The target is a DUF4397 domain-containing protein from Hymenobacter.

Target sequence: MRLHYAALFSFLLLTGCDTDVAPKPADDFVGPIQVQALESREGQTRKLYLNFQDQGQYACSNYGLGTRYERANNQLNFAFTGVVVPSGFCLTSTGPARASFDISEFGAGTYSLRLQAGSRSTTGTLEIQKDLLRITSNDPSIVKAPLPELRFMPKNIVWGYATTMLPQAQASVSVLRDSLQRLGATPTTLTPGVYSQFTIAANGLPEPPQVSAGARALLLLANYSGSPERIQAYVKRANAATPGLNLWLNTSGI

Starting nanobody, numbered sequentially along the chain: QLQLVESGGGLVQPGGSLRLSCEASGFSVFIATTGWYRQAPGKQRELVAFIASFGKTDYADSVKGRFTISRDNAKNTVYLQMNSLRPEDTAIYYCATELIDTYESEELVDYWGKGTPVTVSS

Here is the predicted structure of the unmutated complex.
């Protein structure tokens, strides 16, 4: 394994009392920085990440956001320093620069954020509760949190979509729900809000996906504590047995 | 210790399908860029597809519409579903990942699997 090392050394020394209207240089990244928390269900365990991205549109979809991170007790310091050009993953898609931080071992409580974007800075909070997480930023022109609340997915949730291009999809969809229920996947609802996987609407169900004209989609959301392999075996059988059906179920939380 | 293990390669007839798996350990595929390269004998290695952190995917033109990259976070695994396979898809397929170490030095770190061979022939 070879490690590539890039050291960015920046030294700015300001002396004297007067300047002749020289604005500070802009950083390579394009502000404001956007912050969002994300949850990944990994079976019966959970991973949490704090993700930052700029507003740039770079030639590759995997540019890195250079970030210096420091934690002192419940104070989290993030200093955004620029962009990191990817070494190998570059095709035709574009995208912003990103950085991610594993916060899975942070306990419940409130953490203060110090957020530095080049020469500008602000503060905010990260609040971790049992069922949700909240982020605030005191200056959204520097760092913004457009989805400031993340709800955590409960254990034992199977969810997904059945789509079909055939007009008789309704009958096929009823069979799917019955079959899943016989496997022990009992329909359920979740508290409305933003989850990493979807947004749960006021009726307790995921917002439906966008589908092509003429296509139909059924949302599936169920409690299930059995084997994920049984669900995935059913998905394989159902897709094979029903022409035009496209069933997808996520079992990452089982 | 960071590791990538590929599986799912083999011999298949033209028009057939294979699903390659890349199981990662020591880091989360959710926050990394992970993808597939391939290399035919005597040719340069070429990027086939990748899935970036936050889920954005991209594909080489030669495989668009035939190959799909995806991931399963619970198994910490990235998949390459290869459909409508052609003889020119014959190669050793390598899983690779790219991480940025954001704690001290903004270091870019690369990891590679050993490869899984795919042969498309009658």

All structures and binding effects described here are computed predictions, and none has been measured.

## Candidate 1

What's the verdict on E98→H? Unfavourable, with weaker predicted binding. In the binder's CDR3, E98 hydrogen bonds to target N62 and to both the side chain and backbone of S87, while resting against F89. Histidine's ring probably cannot reproduce the carboxylate's bonds to these loops, and the candidate has no reliable bound position.

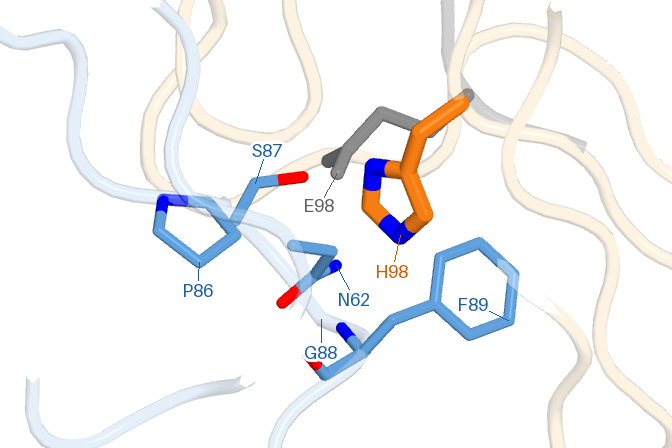
E98→H overlaid on the earlier pose, with the old side chain in gray, the new in orange, and target N62, S87 and F89 in blue. In every panel, a dashed line is a polar contact in that particular model; some don't hold up in repeat predictions, and the text doesn't count them.

## Candidate 2

Would you expect E98→N to help this binder engage the target? No, it is predicted to hinder engagement. Asparagine can hydrogen bond, but it is shorter than glutamate and uncharged. Its placement is uncertain, which suggests that polarity alone does not satisfy target N62 and S87.

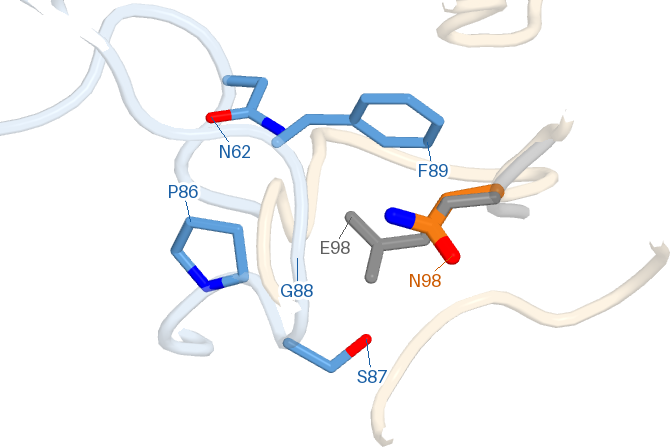
E98→N overlaid on the earlier pose, beside target N62, S87 and F89.

## Candidate 3

Compared with the best design so far, does E107→M improve binding? No, predicted binding declines. E107 in CDR3 has no steady target partner, yet with hydrophobic methionine here the binder cannot be confidently placed. The contacts do not explain the loss.

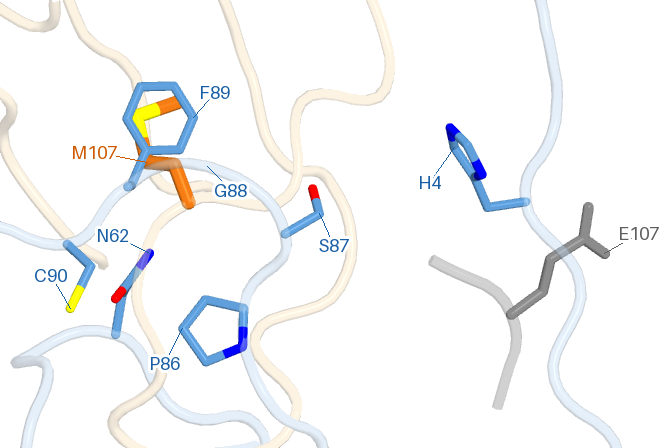
E107→M overlaid on the earlier pose, with target P86, S87 and F89.

## Candidate 4

Would E106→L make a stronger or a weaker candidate? Weaker, by prediction. E106 in CDR3 hydrogen bonds to target T81, which a leucine side chain cannot do, and no dependable complex emerges. The cost could come from the lost bond or from putting a greasy group in a polar spot.

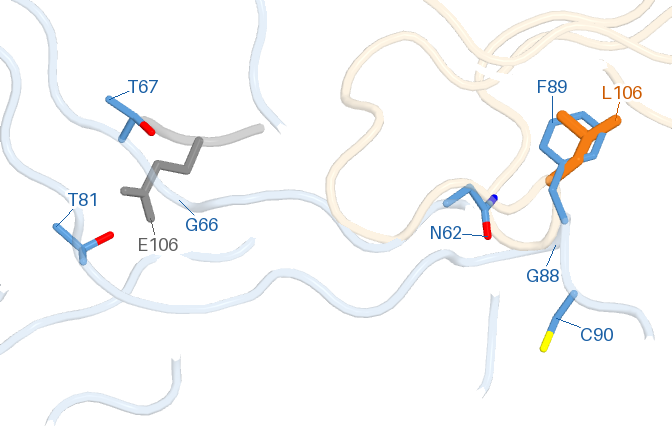
E106→L overlaid on the earlier pose, with target G66, T67 and T81.

## Candidate 5

Would swapping the best design so far for E98→R improve our hit? No, it is a predicted setback. Arginine is longer and reverses the charge, offering hydrogen bond donors where glutamate offers acceptors to target N62 and S87. That mismatch may be why the binder finds no convincing position.

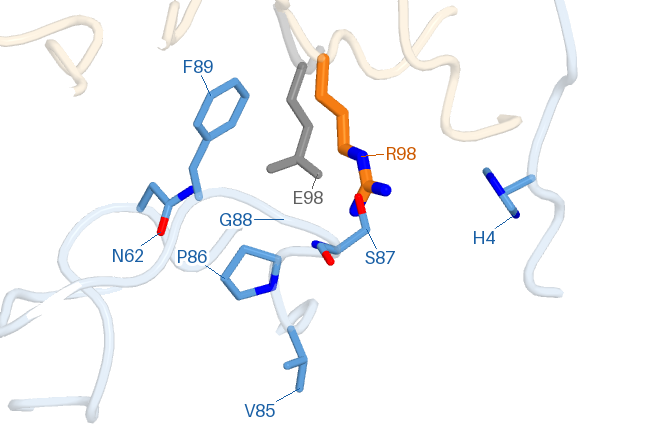
E98→R overlaid on the earlier pose, beside target N62, S87 and F89.

## Candidate 6

What's the verdict on D58→S? Unfavourable: modelled binding weakens. D58 in CDR2 lies along the target loop from L91 to S93, hydrogen bonding to the backbones and side chains of T92 and S93. Serine's short hydroxyl probably cannot sustain that network, and the bound arrangement becomes uncertain. The starting design remains the best so far.

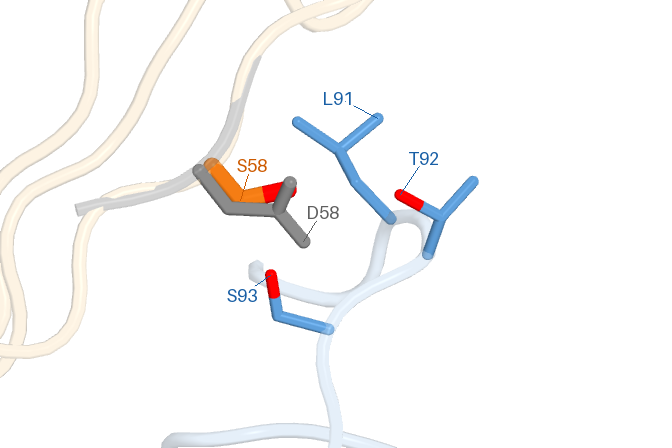
D58→S overlaid on the earlier pose, beside target L91, T92 and S93.

## Candidate 7

Would you expect E104→N to help the binder engage? Yes, it is predicted to help greatly. E104 in CDR3 has no lasting contact, and asparagine only grazes target T67 and R68. Elsewhere, binder A74 loses contact with target E42. Removing a negative charge may help, but these contacts do not account for so large a gain. N104 is carried forward.

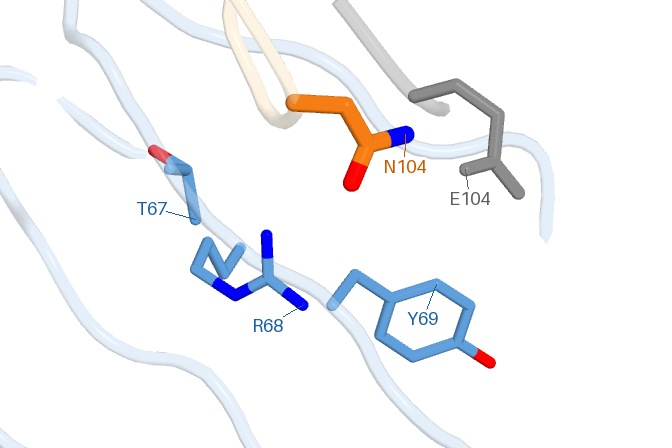
E104→N beside target T67, R68 and Y69.

## Candidate 8

Against the best design so far, does Y59→V + L108→H improve binding? No, predicted binding falls sharply. Position 59 in CDR2 skims target L91 before and after, and position 108 in CDR3 stays against target V84 and P86. The binder shifts, however, and its A74 meets target E42 again. Polar histidine may suit that hydrophobic valine and proline less well than leucine, though either substitution could be responsible.

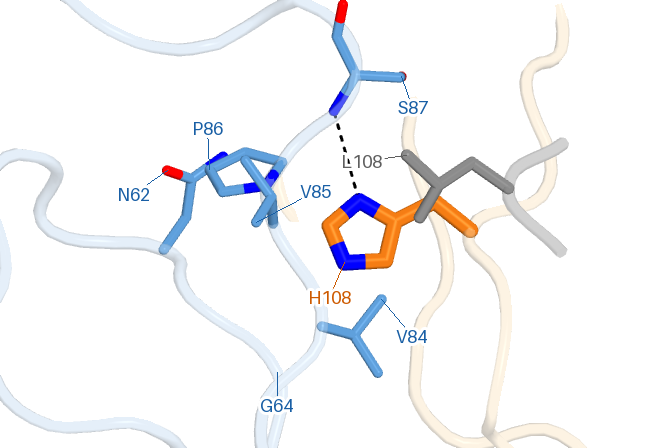
L108→H beside target V84, V85 and P86.

## Candidate 9

Would T102→G be a stronger or a weaker candidate? Weaker, the prediction suggests. T102 in CDR3 lightly touches target T67 and A99, whereas glycine brushes Y69, S100 and F101, and binder A74 regains target E42. With contacts at 102 so faint, the cost may lie in glycine making the loop more flexible.

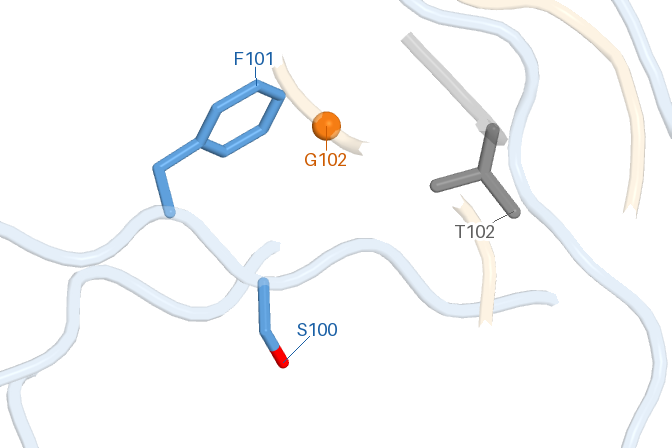
T102→G near target S100 and F101, with the old binder overlaid on the new pose.

## Candidate 10

Would switching to I31→M + D58→E + L108→G improve our hit? No, it is a large predicted setback. I31 in CDR1 sits against target Y49 and S100, D58 bonds to target T92 and S93, and L108 covers target V84 and P86. Methionine changes the shape, glutamate pushes the carboxylate farther out, and glycine removes a hydrophobic side chain. No reliable complex results, and the blame cannot be divided.

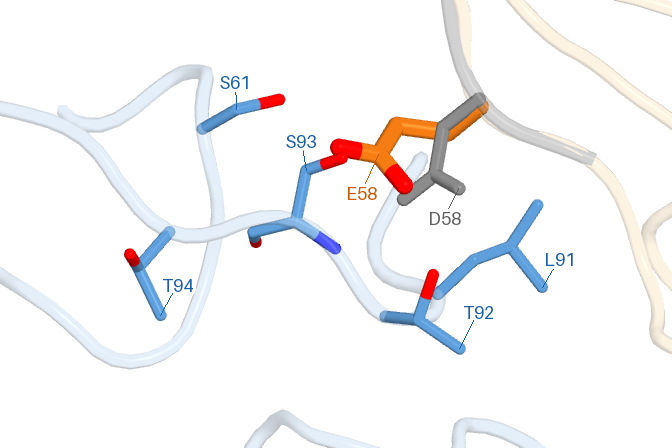
D58→E overlaid on the earlier pose, beside target L91, T92 and S93.

## Candidate 11

What's the verdict on I100→L? Favourable: predicted binding improves. In the best design so far, I100 in CDR3 only just reaches target V84, while leucine settles against G64 and A99 on the target's strands. The two side chains are the same size, so moving the branch farther from the backbone probably gives a better fit. L100 is kept.

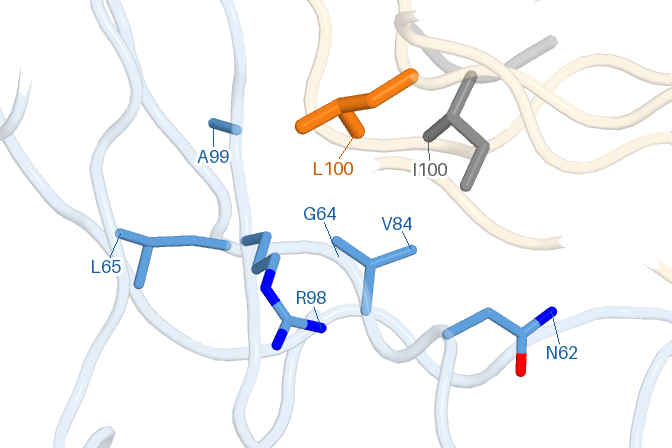
I100→L among target G64, V84 and A99.

## Candidate 12

Would you expect T34→S + D110→S to help engagement? Yes, the pair is computed to help. Position 34 in CDR1 stays at the fringe of target F89. In CDR3, D110 merely brushes target L3, Y5 and S87, whereas S110 hydrogen bonds to S87. Binder A96 now meets target F89, and framework Y37 moves its hydrogen bond from the backbone of target G88 to that of F89. The new serine bond is a plausible cause, although neither substitution is tested alone. Both are carried forward.

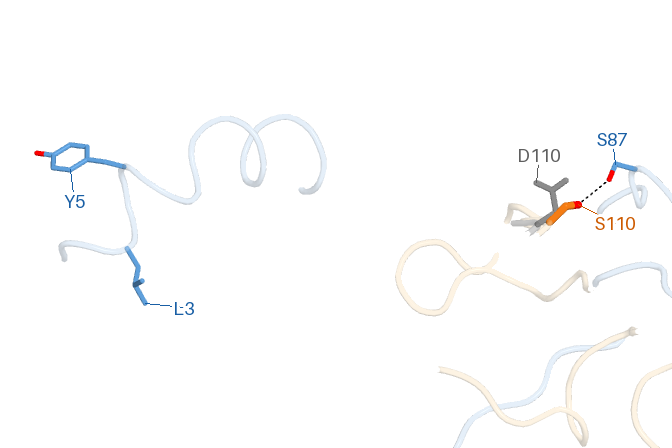
D110→S beside target L3, Y5 and S87.

## Candidate 13

Compared with the best design so far, does E98→G bind better? No, predicted binding drops steeply. Glycine removes the side chain that lies against target P86 and F89 and hydrogen bonds to S87. The binder can no longer be placed with confidence, consistent with glutamate acting as an anchor.

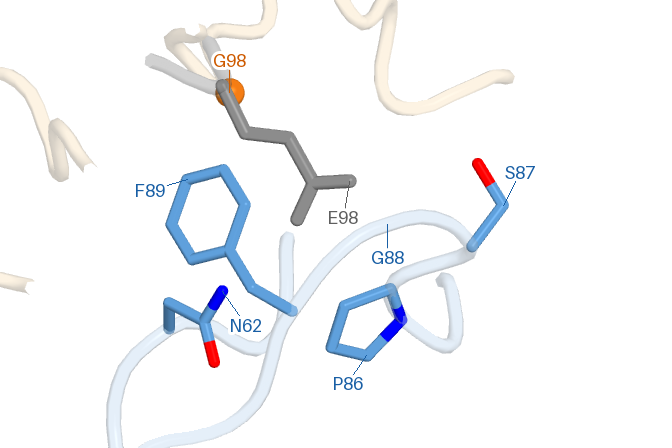
E98→G beside target P86, S87 and F89.

## Candidate 14

Would A96→I make a stronger or a weaker candidate? Much weaker, as modelled. At the base of CDR3, both residues touch target F89. With isoleucine, however, framework L47 loses target F89 and C90, and binder D58 loses its packing against L91. New contacts from binder N73 to target E42 and from E98 to the target G88 backbone do not compensate. The extra bulk probably unseats the target loop.

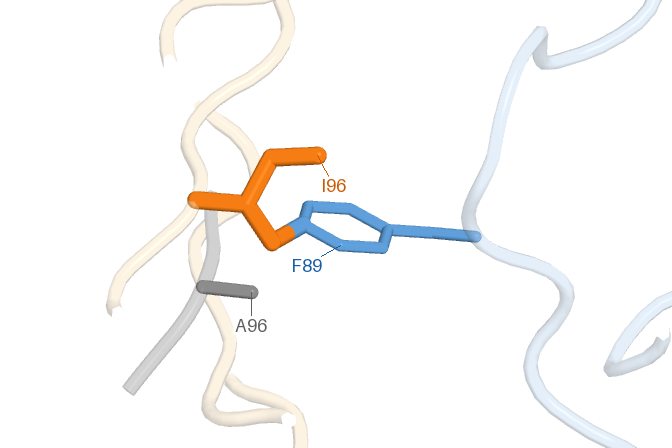
A96→I beside target F89.

## Candidate 15

Would adopting E98→V + E107→T improve our hit? No, the prediction is a major setback. Valine's side chain cannot keep glutamate's bonds to target S87, while threonine replaces a residue that only grazes target V84. The bound position becomes uncertain. Losing E98 is a likely cause, but E107→M also fares poorly, so both positions may contribute.

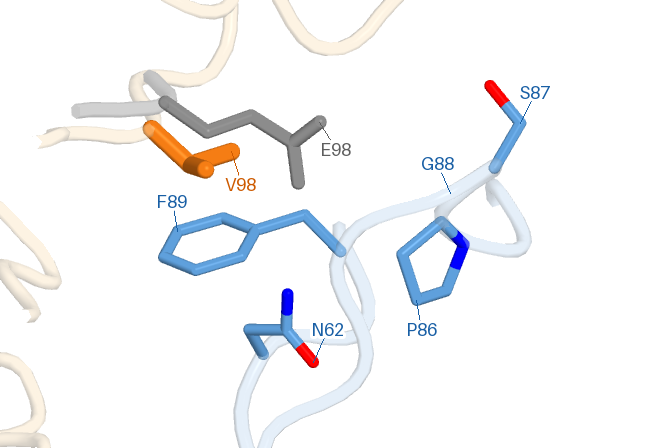
E98→V beside target N62, S87 and F89.

## Candidate 16

What's the verdict on S53→F? Neutral, with predicted binding about unchanged. S53 in CDR2 scarcely reaches target R98, while phenylalanine spreads across L38, N51 and R98 on the target's strands. The added contact brings no clear gain, perhaps because covering polar groups offsets it. The best design so far keeps serine.

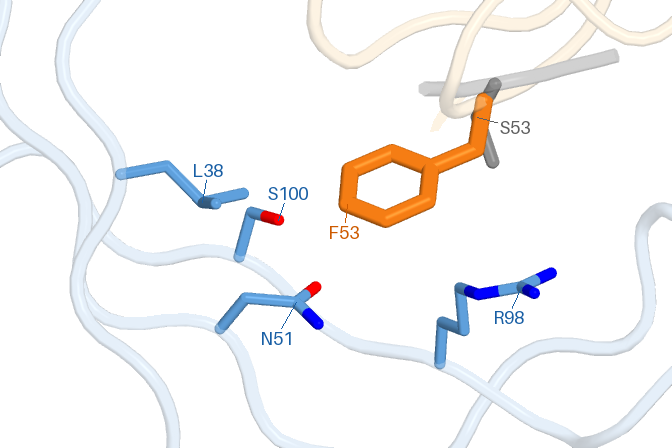
S53→F beside target L38, N51 and R98.

## Candidate 17

Would you expect S34→T + S53→F + E106→S to help the binder engage? Yes, it is predicted to help. Restored T34 still only skims target F89, and F53 again covers target L38, N51 and R98. S106 gives up the bond to target T81 for a light touch on V84, so that bond appears dispensable here.

Elsewhere, binder F30 gains target E39, and E98 adds packing against target S87 and a bond to the G88 backbone. Binder F54, N73 and A96 lose their contacts with target R98, S40 and F89, respectively. Since F53 alone is neutral, the gain seems to need at least one of the other substitutions. All three are kept.

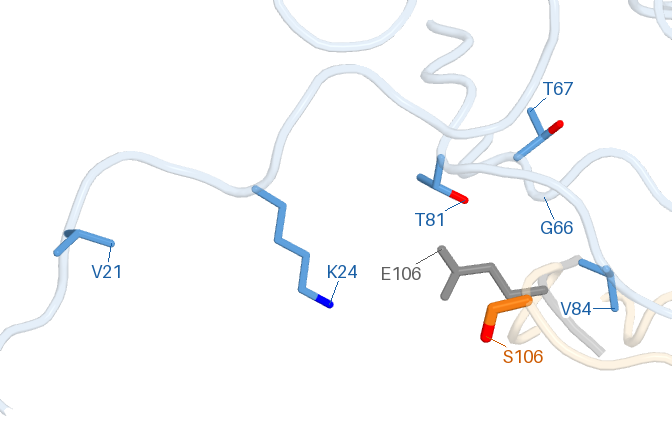
E106→S with target T67, T81 and V84.

## What this target wants

Candidate 17 is the best design overall, with far better predicted binding than the start. Its net substitutions are S53→F + I100→L + E104→N + E106→S + D110→S.

Final sequence: QLQLVESGGGLVQPGGSLRLSCEASGFSVFIATTGWYRQAPGKQRELVAFIAFFGKTDYADSVKGRFTISRDNAKNTVYLQMNSLRPEDTAIYYCATELLDTYNSSELVSYWGKGTPVTVSS

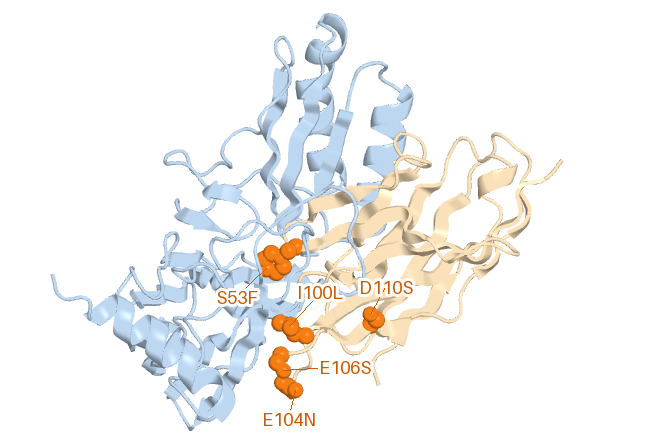
The final complex, with the target in pale blue, the binder in pale orange, and side chains that differ from the start as orange spheres.

The predictions favor a binder that cradles the target loop from P86 to T94. Aromatic and hydrophobic side chains at binder Y37, L47 and F50 gather around target F89, with the latter two also meeting L91. Acidic residues supply the main hydrogen bonds: E98 to target N62, S87 and G88, and D58 to target T92 and S93. Every candidate that replaces either acid fares worse. A small hydroxyl at S110 adds another bond to target S87.

On the neighbouring strands, the favored design uses hydrophobic shape. Binder F30 and I31 meet target Y49, F53 and F54 meet L38, and leucines at 100 and 108 sit around V84. Neutral polar residues are favored at 104 and, as parts of combinations, at 106 and 110.

The predictions argue against a bulky isoleucine at 96, glycine at 102, leucine at 106 and methionine at 107. Replacing L108 also looks risky, though it is only tested alongside other substitutions.